# Tuning a nanobody against an EfeO-type cupredoxin-like protein

The target is an EfeO-type cupredoxin-like domain-containing protein from the Terrabacteria group.

Target sequence: MRRGLRRRTLLLGLGALVVVACQAGPPAGAPVETDRVLMPPSYRFDPPVIRVRAGTTVTWENRDHFPHTVTLLDGSADLVVQPGQSASLTFDRPGDYPYTCRFHRQAMNGRVIVVSR

Starting nanobody, numbered sequentially along the chain: QVQLVESGGGLAKPGGSLRLSCVATGTLIRLGILGWYRQAPGKDRELVAEIIGGGLQFYADSVKGRFTISRDDAKNAVYLQMSDLKSEDTAVYYCNIWRWDRDGRSVEFSDYWGQGTRVTVSS

Predicted structure:
Amino acid sequence: MRRGLRRRTLLLGLGALVVVACQAGPPAGAPVETDRVLMPPSYRFDPPVIRVRAGTTVTWENRDHFPHTVTLLDGSADLVVQPGQSASLTFDRPGDYPYTCRFHRQAMNGRVIVVSR
Amino acid sequence: QVQLVESGGGLAKPGGSLRLSCVATGTLIRLGILGWYRQAPGKDRELVAEIIGGGLQFYADSVKGRFTISRDDAKNAVYLQMSDLKSEDTAVYYCNIWRWDRDGRSVEFSDYWGQGTRVTVSS
Repeated sequence: MRRGLRRRTLLLGLGALVVVACQAGPPAGAPVETDRVLMPPSYRFDPPVIRVRAGTTVTWENRDHFPHTVTLLDGSADLVVQPGQSASLTFDRPGDYPYTCRFHRQAMNGRVIVVSR
Repeated sequence: QVQLVESGGGLAKPGGSLRLSCVATGTLIRLGILGWYRQAPGKDRELVAEIIGGGLQFYADSVKGRFTISRDDAKNAVYLQMSDLKSEDTAVYYCNIWRWDRDGRSVEFSDYWGQGTRVTVSS
């Protein structure tokens, strides 16, 4: 009479793990508290929206096979990041800093939210 | 509703000058990347110049040193000063604003175009 308990336990465990995995992580576009952004092979900034404190240095690492840029829309920076390389910016002033890759503006956009220390 | 109205096109002789203007309504130009594009007959639309923020500027190689992009935030306008015009500058010129949505939590953008102004350079 123990076979039915093992089958039900296995099915519940698998179903629960699948549902939990589908809900893992923050909502799309929600700020992530990090100072590192990846540029993986699919023409994106990962995470696309980050939050840091004033004085933080943010680093972009290009893991794609194409050059990308980090170009701030306020015109204060334009970093060209070659494949396999990294580039950094320090954000001293609180504010909202949208940026783009100039080469891939339709797909490759991001935002740095800078809060007071 | 965003509108971009270009003006200043027309006929010029080789070596001449024209100044294109683009006045925006329904958006502030300081919120985006401002650009001039052109399309010659039978060709794809190409970037001529763009300005980002207060001073970051990019130019097509074919116009570098001859054309200057500028902005006037008080008039909500972007300009293209065209000097030393050549026959290959003949095209319809389009004003463009690429801006992101400041109120969104995503990295959404909006891409706005004018109807164009024709420039013809012929002797």

Nothing here is measured in a lab: every structure and every effect on binding is a model's prediction.

## 1. F58Y and N96Y

The binder's Phe58, in CDR2, rests against target Arg102, while its Asn96, in CDR3, has no steady partner. Do F58Y and N96Y make a better or a worse binder?

Prediction: A worse binder, so the starting design remains the parent.

Tyr58 keeps the old contact and adds a hydrogen bond to target Asp78, Tyr96 grazes target Arg105, and the pose shifts. An extra hydrogen bond does not guarantee a better overall fit.

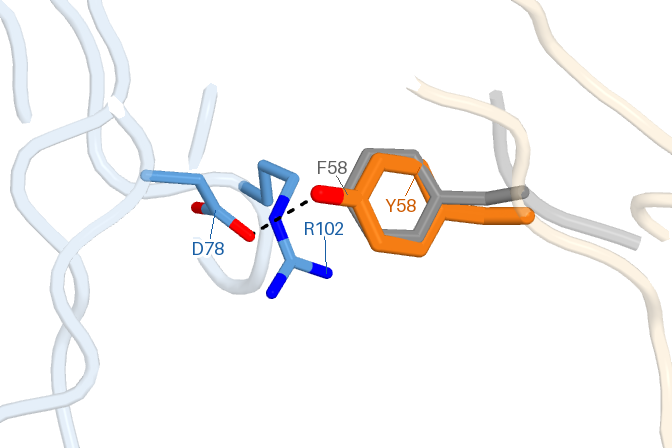
F58Y beside target Asp78 and Arg102, with the old side chain gray, the new one orange and target residues blue. Only one of the repeated predictions is pictured each time, with dashes for its possible hydrogen bonds; a bond that most other predictions lack is treated as absent in the text.

## 2. L56Y and W98L

Binder Leu56 (CDR2) lies against target Gly75 and Asp78, and binder Trp98 (CDR3) spans target Leu73, Thr100, Arg105 and Asn109. Are L56Y and W98L beneficial for engaging the target?

Prediction: No, they are severely detrimental.

The mutant has no reliable docking position. Leucine probably cannot cover the surface that tryptophan does, though the bulkier Tyr56 could also interfere.

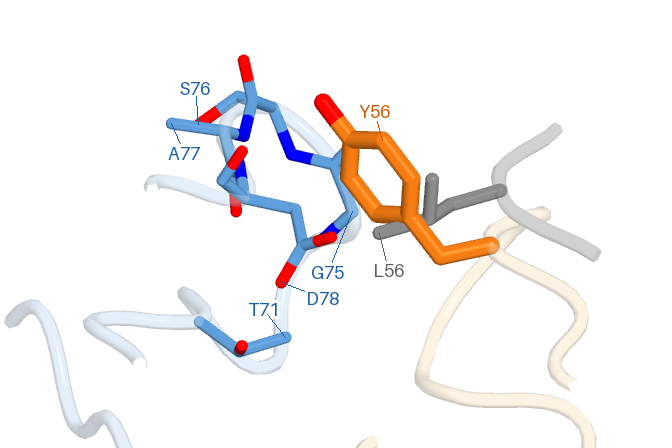
L56Y near target Thr71, Gly75 and Asp78.

## 3. G53P and R105K

Binder Gly53 (CDR2) skims target Leu73, Asp74 and Gly75, and binder Arg105 (CDR3) brushes target Gly29, Ala30 and Val49. What is the net effect of G53P and R105K?

Prediction: A net loss in binding.

Pro53 skims the same loop, and Lys105 just reaches target Arg111. The pose shifts: binder Glu50 gains a salt bridge to target Arg102, but binder Ile33 and Ile52 leave target Leu73. Proline's rigid backbone may suit this loop poorly, although neither change is tested alone.

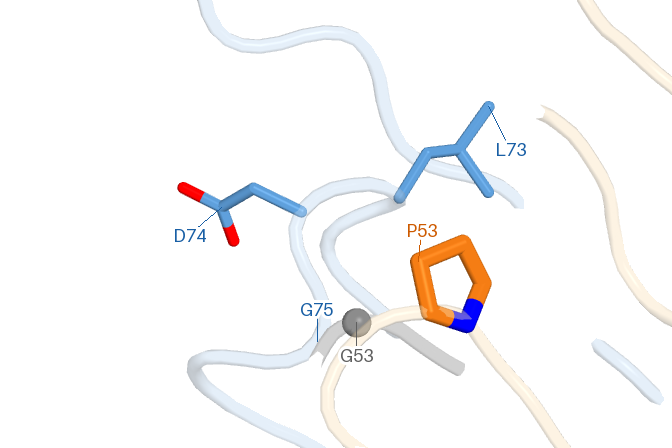
G53P beside target Leu73, Asp74 and Gly75.

## 4. V107Q

Binder Val107, in CDR3, sits against target Pro48, Asn109 and Gly110. Does V107Q make the binder better or worse?

Prediction: Neither; it stays comparable, and the parent is kept.

Gln107 finds no lasting partner, and in the shifted pose binder Ser106 loses its backbone hydrogen bond to target Arg111. The contacts do not explain why this costs so little.

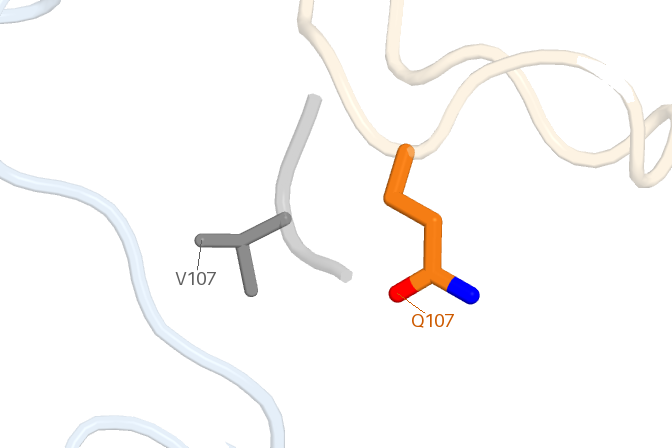
V107Q, with the parent laid onto the mutant's pose.

## 5. R105Y

Binder Arg105 makes only glancing contact with target Gly29, Ala30 and Val49. Can R105Y be considered beneficial?

Prediction: Yes, it is beneficial, and this mutant becomes the parent.

Tyr105 settles against target Gly29, Pro31 and Ile113 and hydrogen-bonds to target Arg51. Binder Gly53 also gains a backbone hydrogen bond with target Leu73. The benefit likely comes from closer packing and from removing a positive charge near the target's Arg51 and Arg111.

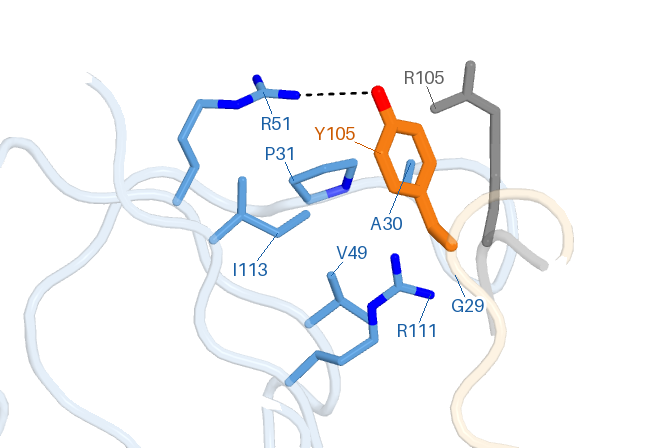
R105Y among target Gly29, Pro31, Arg51, Arg111 and Ile113.

## 6. V107Q and F109V

In the binder's CDR3, Val107 meets target Pro48, Asn109 and Gly110, and Phe109 meets target Leu73 and Asn109. What do V107Q and F109V do to binding overall?

Prediction: A large net loss.

Gln107 only grazes target Arg111, Val109 has no steady contact, and the pose moves, breaking binder Gly53's backbone bond. V107Q was tolerated alone in the earlier parent, so giving up two nearby hydrophobic contacts at once may be the problem.

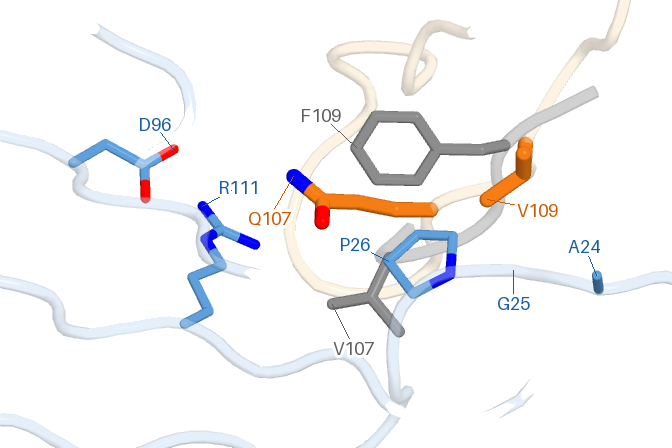
V107Q and F109V with target Pro26, Asp96 and Arg111, the parent laid onto the mutant's pose.

## 7. G53E and S106Y

Binder Gly53 and Ser106 (CDR3) make backbone hydrogen bonds to target Leu73 and Arg111, respectively. Is the binder better or worse with G53E and S106Y?

Prediction: Far worse.

Tyr106 keeps its bond and adds packing along target residues 27–29, but neighboring Tyr105 loses target Gly29 and Arg51. Glu53 trades its backbone bond for contact with target Asp74. Repulsion between those two acids, or competition between the tyrosines, could be responsible.

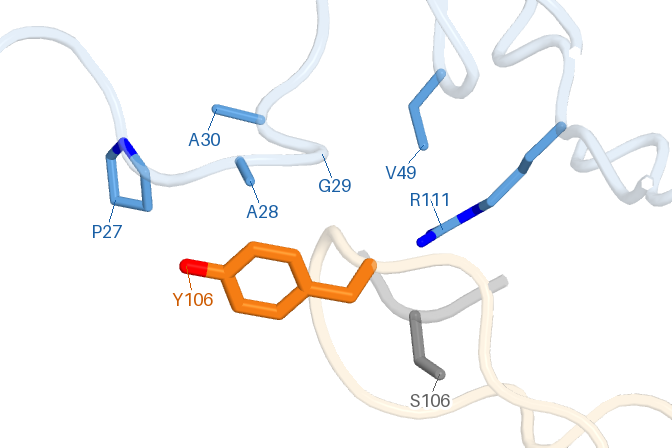
S106Y near target Pro27, Ala28, Gly29 and Arg111.

## 8. F109V and D111R

Binder Phe109 leans on target Leu73 and Asn109, while binder Asp111, also in CDR3, just reaches target Gln106. Do F109V and D111R help engage the target?

Prediction: Yes, the pair is beneficial, and both changes carry forward.

Val109 contacts target Gln106, and the binder's new Arg111 has no steady partner. Binder Trp100 moves from target Asp96, Pro98 and Arg111 to target Thr100 and Arg105, adding a hydrogen bond to target Asn109. The smaller valine may make room for this, but the two changes cannot be credited separately.

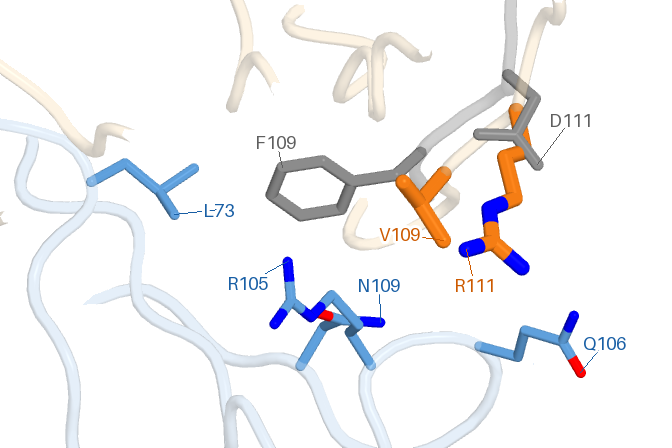
F109V and D111R near target Leu73, Arg105, Gln106 and Asn109.

## 9. D101L and V107Y

Binder Asp101 (CDR3) lightly touches target Arg111, and binder Val107 now lies against target Asn109, Gly110 and Arg111. What is the net effect of D101L and V107Y?

Prediction: A net gain in binding, giving a new parent.

Tyr107 hydrogen-bonds to target Asp96 and presses against target Pro98 and Arg111, while Leu101 has no lasting contact. Binder Leu31 and Ile33 gain packing, although Tyr105 gives some up. Tyrosine's ring and hydroxyl plausibly suit this partly nonpolar, partly charged patch, though D101L may contribute indirectly.

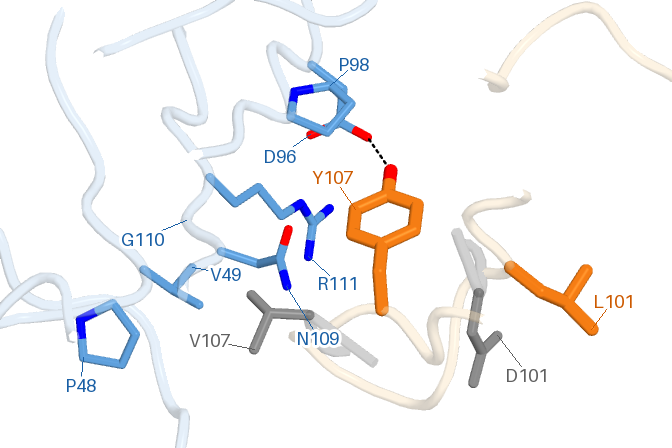
V107Y and D101L near target Asp96, Pro98, Asn109 and Arg111.

## 10. L31W and F58G

Binder Leu31, in CDR1, nestles against target Leu73 and Pro98, and binder Phe58 covers target Arg102. Do L31W and F58G give a better or a worse binder?

Prediction: A worse binder.

Neither new residue holds a contact. Glycine has no side chain to replace the ring, and tryptophan may be too large for leucine's niche.

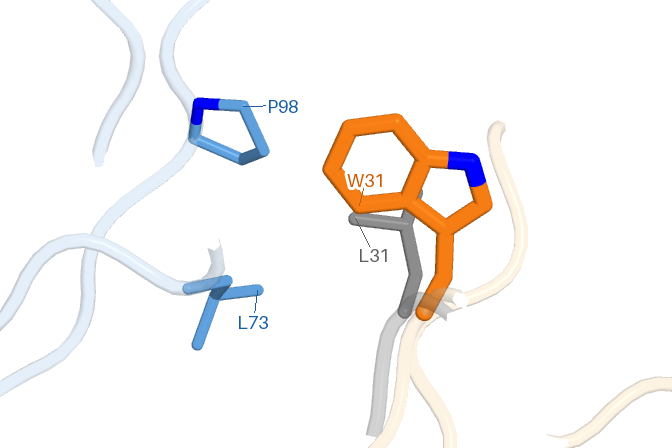
L31W near target Leu73 and Pro98.

## 11. I33L and E50D

Two binder residues converge on target Arg105: Ile33 (CDR1) packs against it and Glu50 (CDR2) forms a salt bridge. Are I33L and E50D beneficial?

Prediction: No, they are strongly detrimental.

No dependable pose emerges, so there are no new contacts to read. Both changes look conservative, but aspartate is one carbon shorter and may miss the arginine, while leucine branches differently from isoleucine.

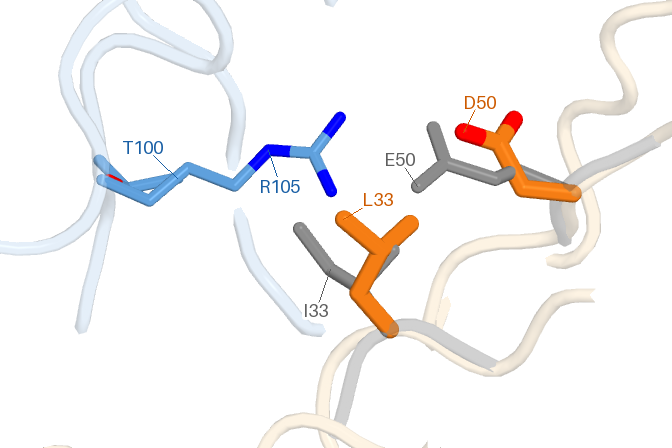
I33L and E50D near target Thr100 and Arg105, the mutant laid onto the parent's pose.

## 12. L31K and I33R

Binder Leu31 contacts target Leu73 and Pro98, and binder Ile33 flanks target Arg105. On balance, how do L31K and I33R affect binding?

Prediction: A large net loss.

Again the binder cannot be placed with confidence. A likely reason is that lysine brings charge to a nonpolar patch while the new arginine faces another arginine.

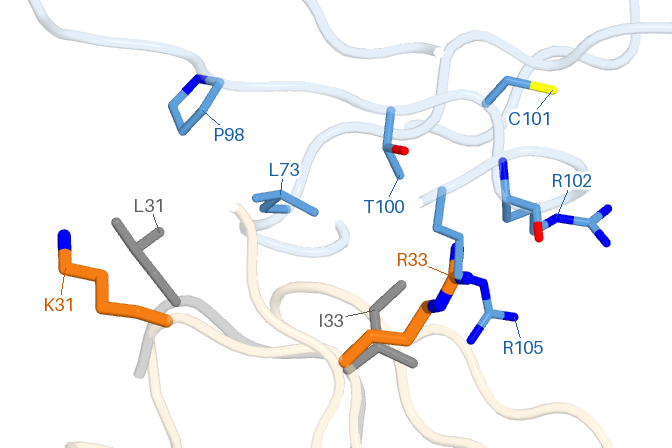
I33R and L31K near target Leu73, Pro98 and Arg105, the mutant laid onto the parent's pose.

## 13. R102K and Y107R

Binder Arg102 (CDR3) forms a salt bridge with target Asp96 and lies against target Arg111 despite their like charges. Binder Tyr107 touches both, plus target Pro98. Do R102K and Y107R leave the binder better or worse?

Prediction: Much worse.

Both new residues lack steady contacts, and binder Tyr105 and Val109 lose their backbone hydrogen bonds. Arg107 may be repelled by target Arg111, and lysine may not reproduce arginine's flat, multi-point contact.

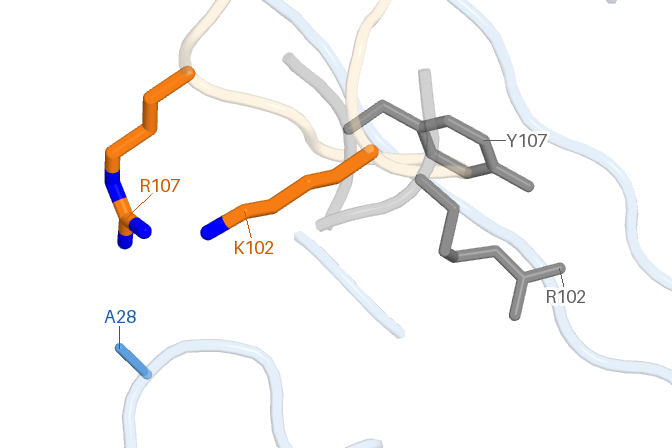
Y107R and R102K with target Ala28, the parent laid onto the mutant's pose.

## 14. Y105L and Y107R

Binder Tyr105 lines target Gly29, Ala30 and Pro31, its backbone bonded to target Arg111. Binder Tyr107 engages target Asp96, Pro98 and Arg111. Does binding benefit from Y105L and Y107R?

Prediction: No, they are highly detrimental.

Leu105 retains only target Gly29, Arg107 moves to target Pro48, and binder Arg102 loses its salt bridge. Y107R now features in two large losses, which casts suspicion on it without isolating it.

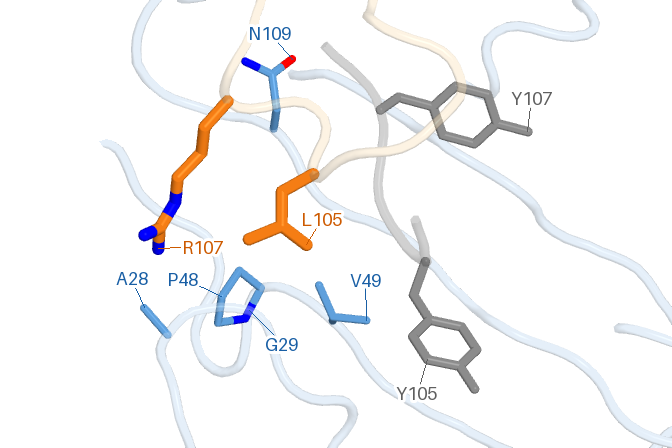
Y105L and Y107R near target Gly29, Pro48 and Asn109, the parent laid onto the mutant's pose.

## 15. Y105E

Here the only residue changed is binder Tyr105, which touches target residues 29–31 and Arg111. What is the net effect of Y105E?

Prediction: No appreciable net effect, so the parent keeps its tyrosine.

Glu105 preserves the backbone bond and the packing against target Gly29 and Pro31, and adds a salt bridge to target Arg111. That charge pairing may make up for the missing ring.

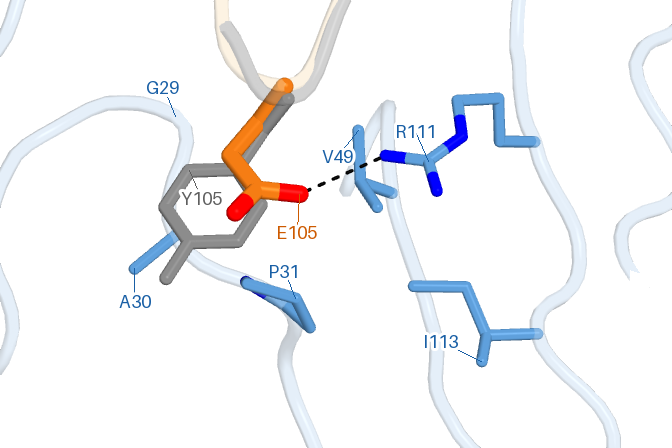
Y105E beside target Gly29, Ala30, Pro31 and Arg111.

## 16. Q57T and W98L

Binder Gln57 (CDR2) has no steady partner, while binder Trp98 rests on target Arg105 and Gln106. Do Q57T and W98L make a better or a worse binder?

Prediction: A far worse binder.

Thr57 remains unpartnered, and Leu98 reaches only target Arg105. Binder Trp100 loses that arginine, and binder Val109 loses its backbone bond to target Gln106. As in mutant 2, removing the broad tryptophan ring is the likely but unproven cause.

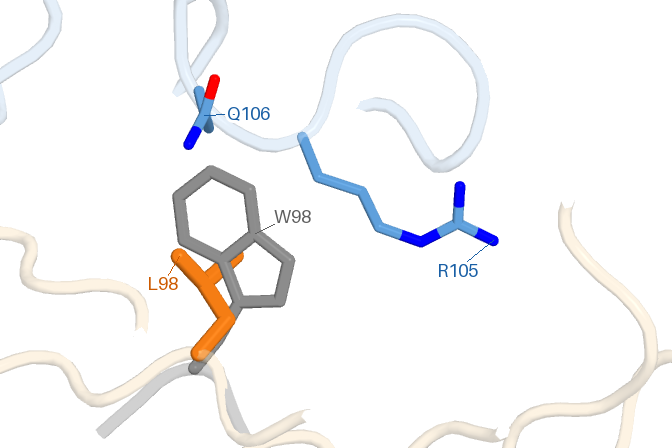
W98L near target Arg105 and Gln106, the parent laid onto the mutant's pose.

## What this target wants from a binder

The best design is mutant 9, which carries D101L, R105Y, V107Y, F109V and D111R, all in CDR3. Its interface is modelled with confidence, and it is predicted to bind far better than the starting nanobody.

Final sequence: QVQLVESGGGLAKPGGSLRLSCVATGTLIRLGILGWYRQAPGKDRELVAEIIGGGLQFYADSVKGRFTISRDDAKNAVYLQMSDLKSEDTAVYYCNIWRWLRDGYSYEVSRYWGQGTRVTVSS

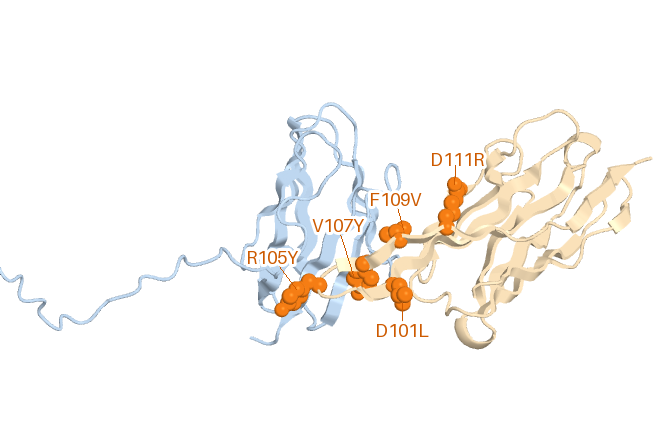
The final complex, with the target pale blue, the binder pale orange and side chains that differ from the start as orange spheres.

The predictions favor surrounding target Arg105 with a full-length acid, binder Glu50, and with nonpolar packing from binder Ile33, Trp98 and Trp100. They also favor aliphatic side chains at binder positions 31, 52 and 56, along the target stretch from Thr71 to Asp78, and phenylalanine at 58 against target Arg102.

Around target Asp96, Pro98 and Arg111, the preferred binder residues are Arg102 and Tyr107, which combine polar bonds with packing. Binder position 105 accepts tyrosine or glutamate, both lying against target Gly29 and Pro31. Valine works at binder position 109, though apparently only with suitable neighbors.

The predictions discourage positive charge at binder positions 31, 33, 105 and 107, shortening Glu50, shrinking Trp98 and replacing Gly53. Most of these warnings come from paired changes, so they are firmer for the pairs than for any single residue.